A helical surface that mixes leucines and aromatic rings with charged glutamates poses a chemical problem: a binder must shield the oily patches from water without stranding the charges beside them. Here that surface belongs to a metal-binding protein from Halorubrum, and the binder is an 81-residue miniprotein.

Target sequence: MRKKELVQTHALLLEATQYLIENENMPAEMISTYYALDVRPSSIHKSKQNHYEAITVLGNSIERWIEQTHTKNVDHPVN

Starting binder: MSASEVRKLLGILFPGEAAREAGEEFDSAEEAYAFIERLVERMPDPEDRKLARKILRIFRRYVAMGVEFPPEFLERIARAQ

Co-folded model of the target and the binder:
Amino acid sequence: MRKKELVQTHALLLEATQYLIENENMPAEMISTYYALDVRPSSIHKSKQNHYEAITVLGNSIERWIEQTHTKNVDHPVN
Amino acid sequence: MSASEVRKLLGILFPGEAAREAGEEFDSAEEAYAFIERLVERMPDPEDRKLARKILRIFRRYVAMGVEFPPEFLERIARAQ
């Protein structure tokens, strides 16, 4: 992927995460590893690998939180 | 998430091709997801495909929780490059 596309994806995931923290009771500490990376979507001078890692860490945190809170049971075996 | 919102995700992941291939509005969110998934499977780099699949999966699960992005968020992200 081009760096521009990675930065846009990074921004999307960060906005989604902030919404979950603010409105859906996601604990902010679930993204402490992300904060420790010190890479933000605005860090456009940092490498593609830095943004790739930030996206991966955010994505893992969102998925982990969804699985912990899937009491609404979206278990359509999307199998 | 509506077909319109999925189309915006398409524009973020595939900006040039989204404009050319999507054409009109999708009939449903599921049709839009299927279109994006098809583009993801055509990506030449295996690592890019893996990441895009992860992003698409996360977005679908996020929307399944009944959460809608405000339109301003999607527009702002698209403009941030």

Structures and outcomes alike are computed, with each verdict resting on a score for the predicted interface and none on an experiment. In each round, a script edits the best binder so far, called the parent sequence.

## Round 1: helices 1 and 4

What does L9K+M65L do to the starting binder? It scores below the parent sequence and yields no reliable bound structure. Originally, binder L9 grazes target L12, while binder M65 rests against target W65 and I66. With no trustworthy new contacts to inspect, neither the added charge nor the shorter, branched leucine can be singled out.

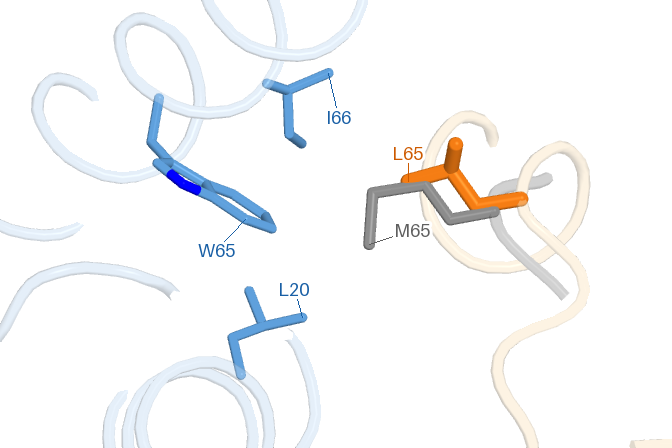
M65L near target L20, W65 and I66, with the old side chain in gray, the new one in orange and target residues in blue. Each close-up shows one of several predicted models, with close polar atoms joined by dashes; the text follows the consensus of the predictions, so the two can differ.

## Round 2: helices 4 and 5

How does Y62L+I77A fare? It ranks far higher and becomes the parent sequence. Binder Y62 touches target A16 and L20 and hydrogen-bonds to the A16 backbone. Leucine gives up that bond and nestles among target L20, W65 and I66, a nonpolar cluster that plausibly suits it better.

On helix 5, binder I77 meets target A11, L12 and E15, whereas alanine keeps only L12. Less bulk may let the binder settle, since its F59, M65 and F69 all find new partners. The credit belongs to the pair.

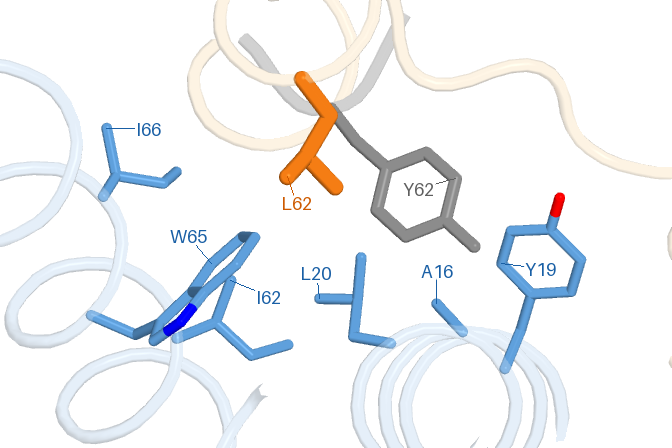
Y62L among target A16, L20, W65 and I66.

## Round 3: the loop after helix 4

What comes of E68A+F69N? The modelled interaction gets weaker. Binder position 68 trades a backbone hydrogen bond to target Y19 for simple packing. The binder's F69 ring covers target A16 and Y19, but asparagine only brushes Y19. Leaving that hydrophobic patch to a small polar group is a likely cost.

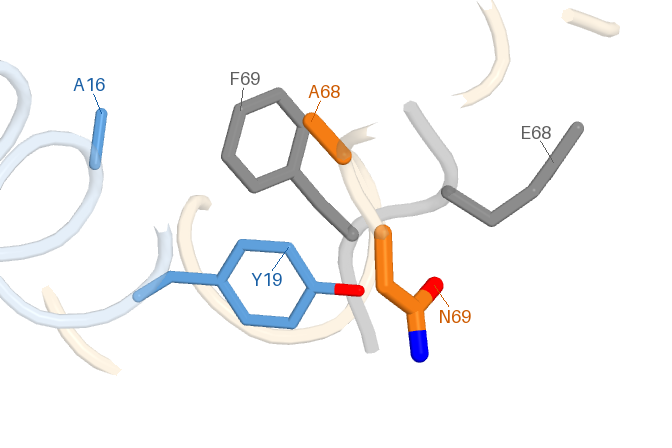
F69N and E68A beside target A16 and Y19.

## Round 4: aromatic side chains

Where does L62Y+F73W land? It is inferior by the score. Tyrosine at binder position 62 returns to target A16 and L20, abandoning W65 and I66. Tryptophan at 73 keeps phenylalanine's contacts with target L12, E15 and A16 and adds Y19. The result fits a preference for leucine at 62, though the larger ring at 73 may also contribute.

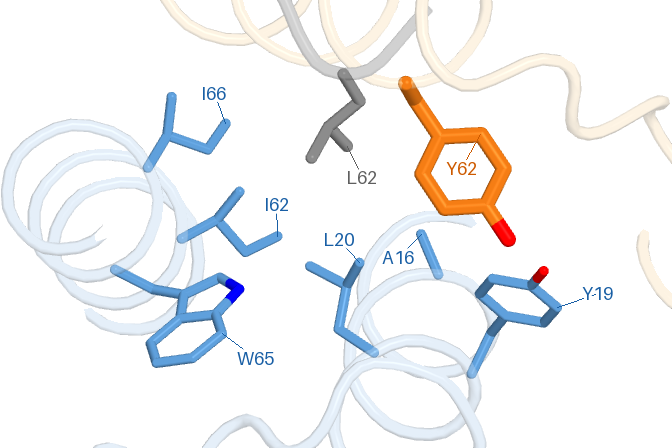
L62Y among target A16, L20, W65 and I66.

## Round 5: the middle of helix 4

What happens with K54Q+I58K? The pair ranks lower. Binder K54 hydrogen-bonds to target N60 and forms a salt bridge with E63, while glutamine holds no lasting contact. At binder position 58, isoleucine lies against target G59 and E63. The new lysine keeps G59 and pairs with E63, but binder R57 loses its own bridge there. Relocating the charge apparently does not replace the original arrangement.

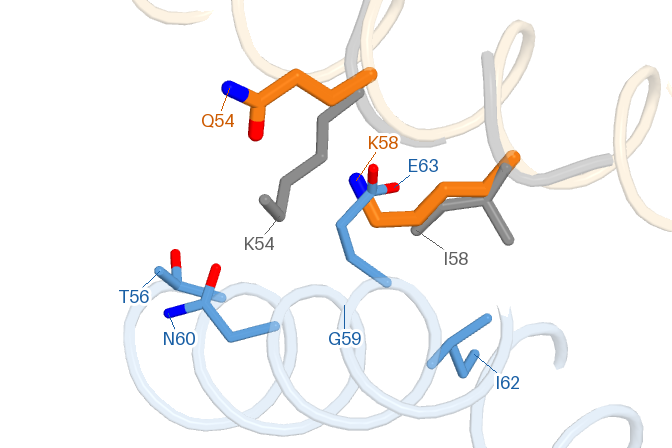
I58K and K54Q facing target G59, N60 and E63.

## Round 6: neighbours on helix 4

And K54E+I55L? This variant scores below the parent sequence. Glutamate removes the lysine's bonds to target N60 and E63 and puts a negative charge near E63, where repulsion is expected. Binder I55 touches target T9 and L13, while leucine shifts to target L13 and I55. Charge is the more obvious suspect, but the edits are not separated.

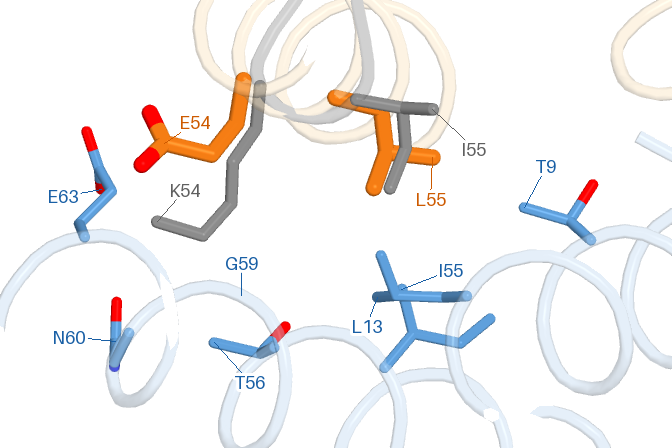
I55L and K54E near target T9, L13, I55, N60 and E63.

## Round 7: a ring and a charge

Does M65W+F73R move the score? It stays about level, and the parent sequence is kept. Tryptophan at binder position 65 retains methionine's contacts with target W65 and T69 but loses I66. At 73, arginine leaves the phenylalanine's target partners L12 and A16, touches E15 and Y19, and forms salt bridges with E15 and E22. Charge pairing may offset the lost packing.

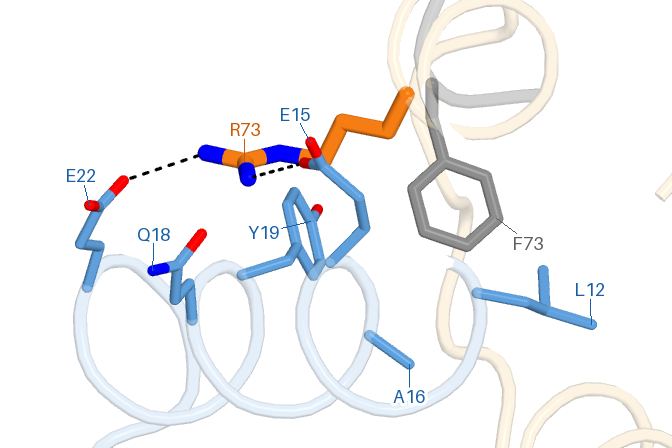
F73R near target L12, E15, A16, Y19 and E22.

## Round 8: the loop and helix 5

How does V67I+F73L compare? It is superior by the score, and both edits carry forward. Binder V67 touches target Y19, L20 and E24, and isoleucine's extra carbon extends that reach to W65. Leucine at binder position 73 keeps only target E15, releasing L12 and A16, while binder F69 gains target L20. The loop may seat more snugly with less bulk beside it.

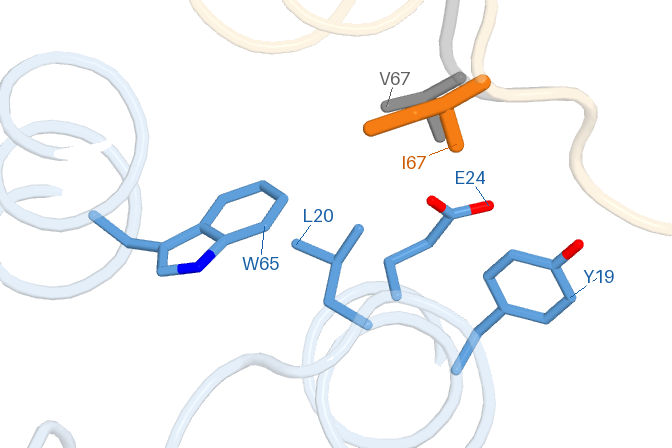
V67I among target Y19, L20, E24 and W65.

## Round 9: positions 51 and 77

What is the effect of L51Q+A77L? The modelled interaction gets much weaker. Glutamine at binder position 51 touches target Y52 and I55 just as leucine does, but brings a polar amide to a hydrophobic spot. Leucine at 77 adds target E15 to alanine's A11 and L12. Meanwhile, binder A78 and A80 both lose target Q8, suggesting that the extra bulk displaces the end of helix 5.

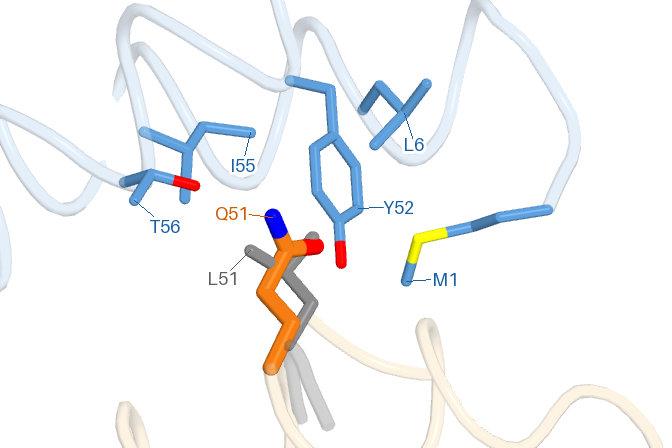
L51Q beside target Y52 and I55.

## Round 10: two tyrosines

How does D48Y+L51Y rank? It comes out lower. Binder D48 hydrogen-bonds to target Y52 and the backbone of M1, whereas tyrosine merely leans on M1. At 51, tyrosine keeps leucine's partners, adds target M1, L6 and T9, and hydrogen-bonds to T9. The broader contact may not repay the loss of aspartate's bonds, or the rings may simply fit poorly.

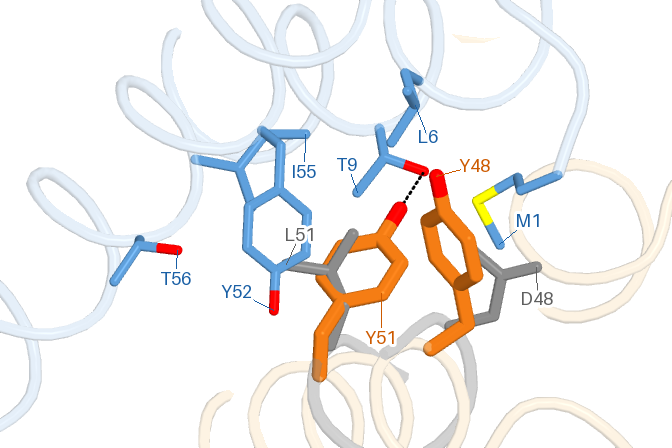
L51Y and D48Y near target M1, L6, T9, Y52 and I55.

## Round 11: two methionines

What about L13M+A77M? The design is inferior by the score. Binder position 13 stays peripheral, going from a glancing touch on target T9 to glancing touches on M1, T9 and L12. Methionine at 77 keeps target L12 but exchanges A11 for E15. As in round 9, binder A78 loses its backbone hydrogen bond to target Q8, again hinting that space at 77 is tight.

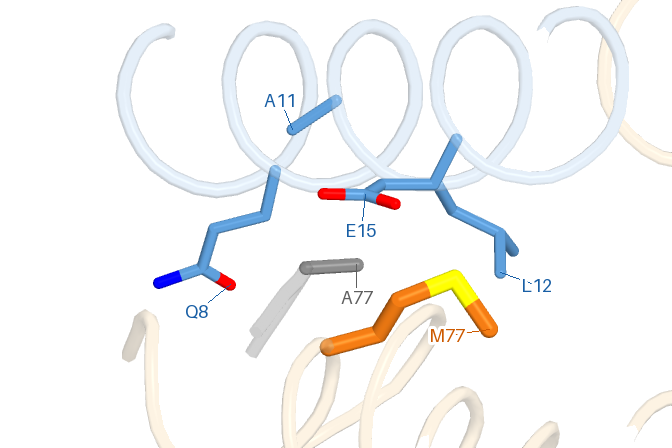
A77M near target Q8, A11, L12 and E15.

## Round 12: an isomer and a proline

How does the model treat I58L+P70A? It scores below the parent sequence. Leucine at binder position 58 keeps target G59 and E63 and adds I62, so the contacts show no clear penalty there. Binder P70 rests on target Y19, but alanine makes no stable contact, and binder F69 loses target L20. Proline's rigid ring may help position the loop.

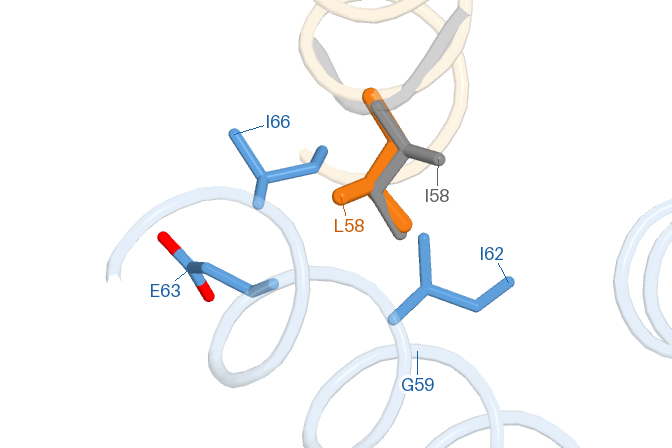
I58L against target G59, I62 and E63.

## Round 13: two branched side chains

What follows from E47V+P70I? The modelled interaction gets weaker. Valine at binder position 47 sits against target Y52, which glutamate only skims. Isoleucine at 70 fails to keep proline's contact with target Y19. Binder E68 also loses its backbone bond to Y19, and binder F69 again loses target L20. Both replacements for proline thus accompany a looser loop, suggesting that shape matters more than hydrophobicity here.

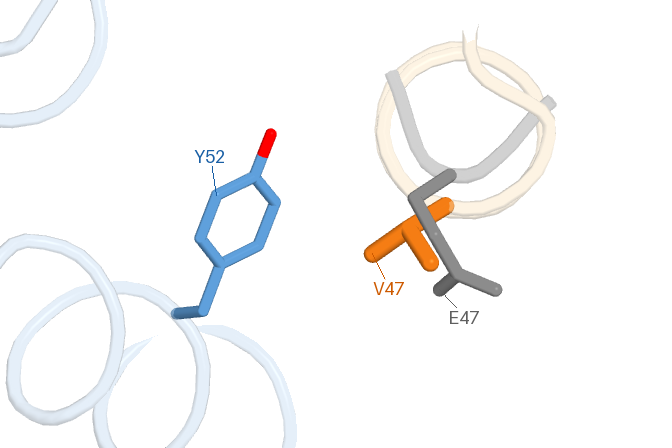
E47V beside target Y52.

## Round 14: helix 4 and the tail

Where does F59W+A80Q place? It ranks higher and becomes the parent sequence. Binder F59 touches target L12 and A16, while tryptophan keeps only L12, so its contacts reveal no obvious advantage. Binder A80 touches just target Q8. The longer glutamine spreads across target V7, A11 and P41, and the position gains a backbone hydrogen bond to Q8. This may secure the tail, though neither edit is tested alone.

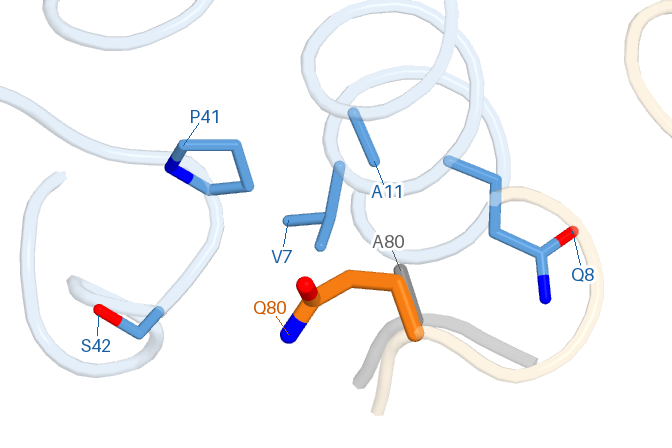
A80Q near target V7, Q8, A11 and P41.

## Round 15: positions 54 and 80

What does K54F+Q80A change? The score barely moves, and the parent sequence stays. Phenylalanine gives up the binder lysine's bonds to target N60 and E63 but lies across T56, G59 and N60, while binder R61 picks up a salt bridge to E63. Alanine at 80 falls back to target Q8 alone. Either the effects cancel, or neither the lysine nor the glutamine is essential.

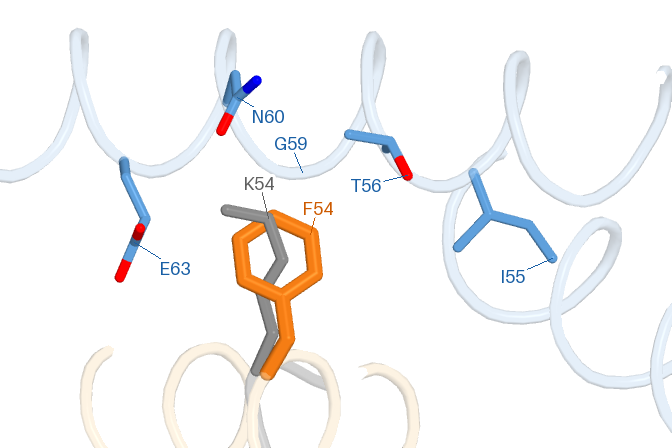
K54F near target T56, G59, N60 and E63.

## Round 16: helix 1 and the loop

How does G11N+I67V perform? It roughly ties with the parent sequence, which is retained. Binder G11 hardly reaches target Q8, and asparagine finds no regular partner. Valine at 67 loses isoleucine's contact with target W65 but keeps Y19, L20 and E24. That extra contact seems dispensable here, which cautions against crediting round 8 to isoleucine alone.

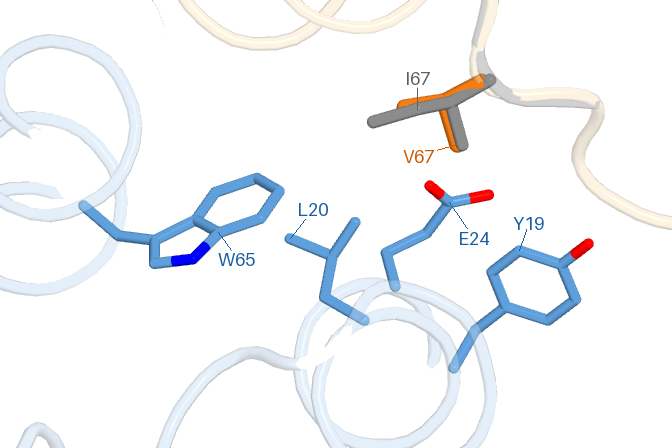
I67V among target Y19, L20, E24 and W65.

## Round 17: two isoleucines

What results from I58N+I67R? It scores below the parent sequence. Binder I58 covers target G59, I62 and E63, whereas asparagine touches E63 and I66. Arginine at 67 keeps target L20 and forms a salt bridge with E24, but releases Y19 and W65. One new ion pair probably cannot make up for nonpolar packing lost at both sites.

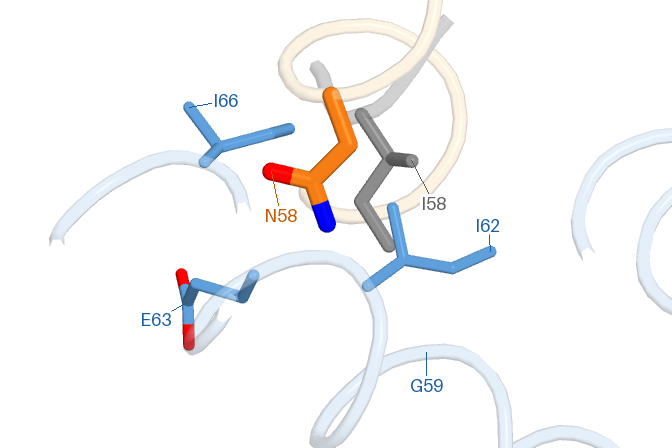
I58N near target G59, I62, E63 and I66.

## The resulting binder

The best design comes from round 14 and carries F59W+Y62L+V67I+F73L+I77A+A80Q. It ranks far above the starting binder, and its interface is predicted with confidence.

Final binder: MSASEVRKLLGILFPGEAAREAGEEFDSAEEAYAFIERLVERMPDPEDRKLARKILRIWRRLVAMGIEFPPELLERAARQQ

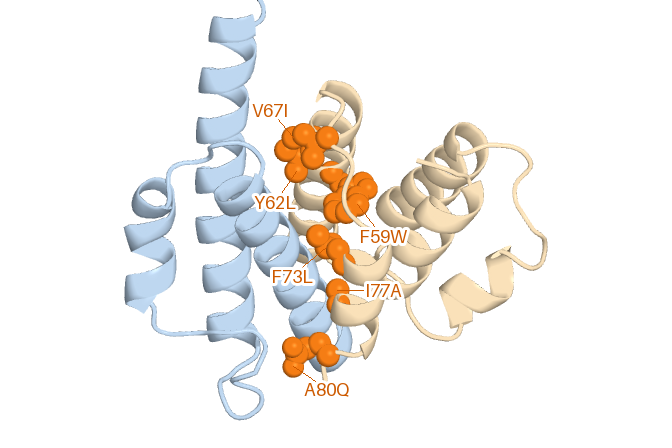
The final complex, with the target in pale blue, the binder in pale orange and side chains that differ from the start as orange spheres.

## What this target wants

Because every edit comes paired, preferences at single positions are inferences. The predictions favor a hydrophobic stripe along binder helix 4: L51 on target Y52 and I55, binder I55 on target T9 and L13, I58 over target G59 and I62, an aromatic 59 on target L12, and L62 and M65 against target W65 and I66. In the binder's loop, they favor isoleucine or valine at 67, with F69 and P70, around target Y19 and L20.

On binder helix 5, the favored combination is a small alanine at 77, facing target A11 and L12, and leucine at 73. Polar groups border this core, with binder D48 hydrogen-bonding near target M1 and Y52, and binder K54, R57, R61 and R76 meeting target E63, E67 and E15. Position 54 also appears to accept an aromatic ring, and glutamine at 80 may help without being required.

The predictions argue against bulk at binder position 77, tyrosine at 62, a negative charge at 54, polar replacements at 51, 58 and 69, and losing the proline at 70. Throughout, they favor side chains that fit their own patch and leave neighbouring contacts intact over those that simply touch more of the target.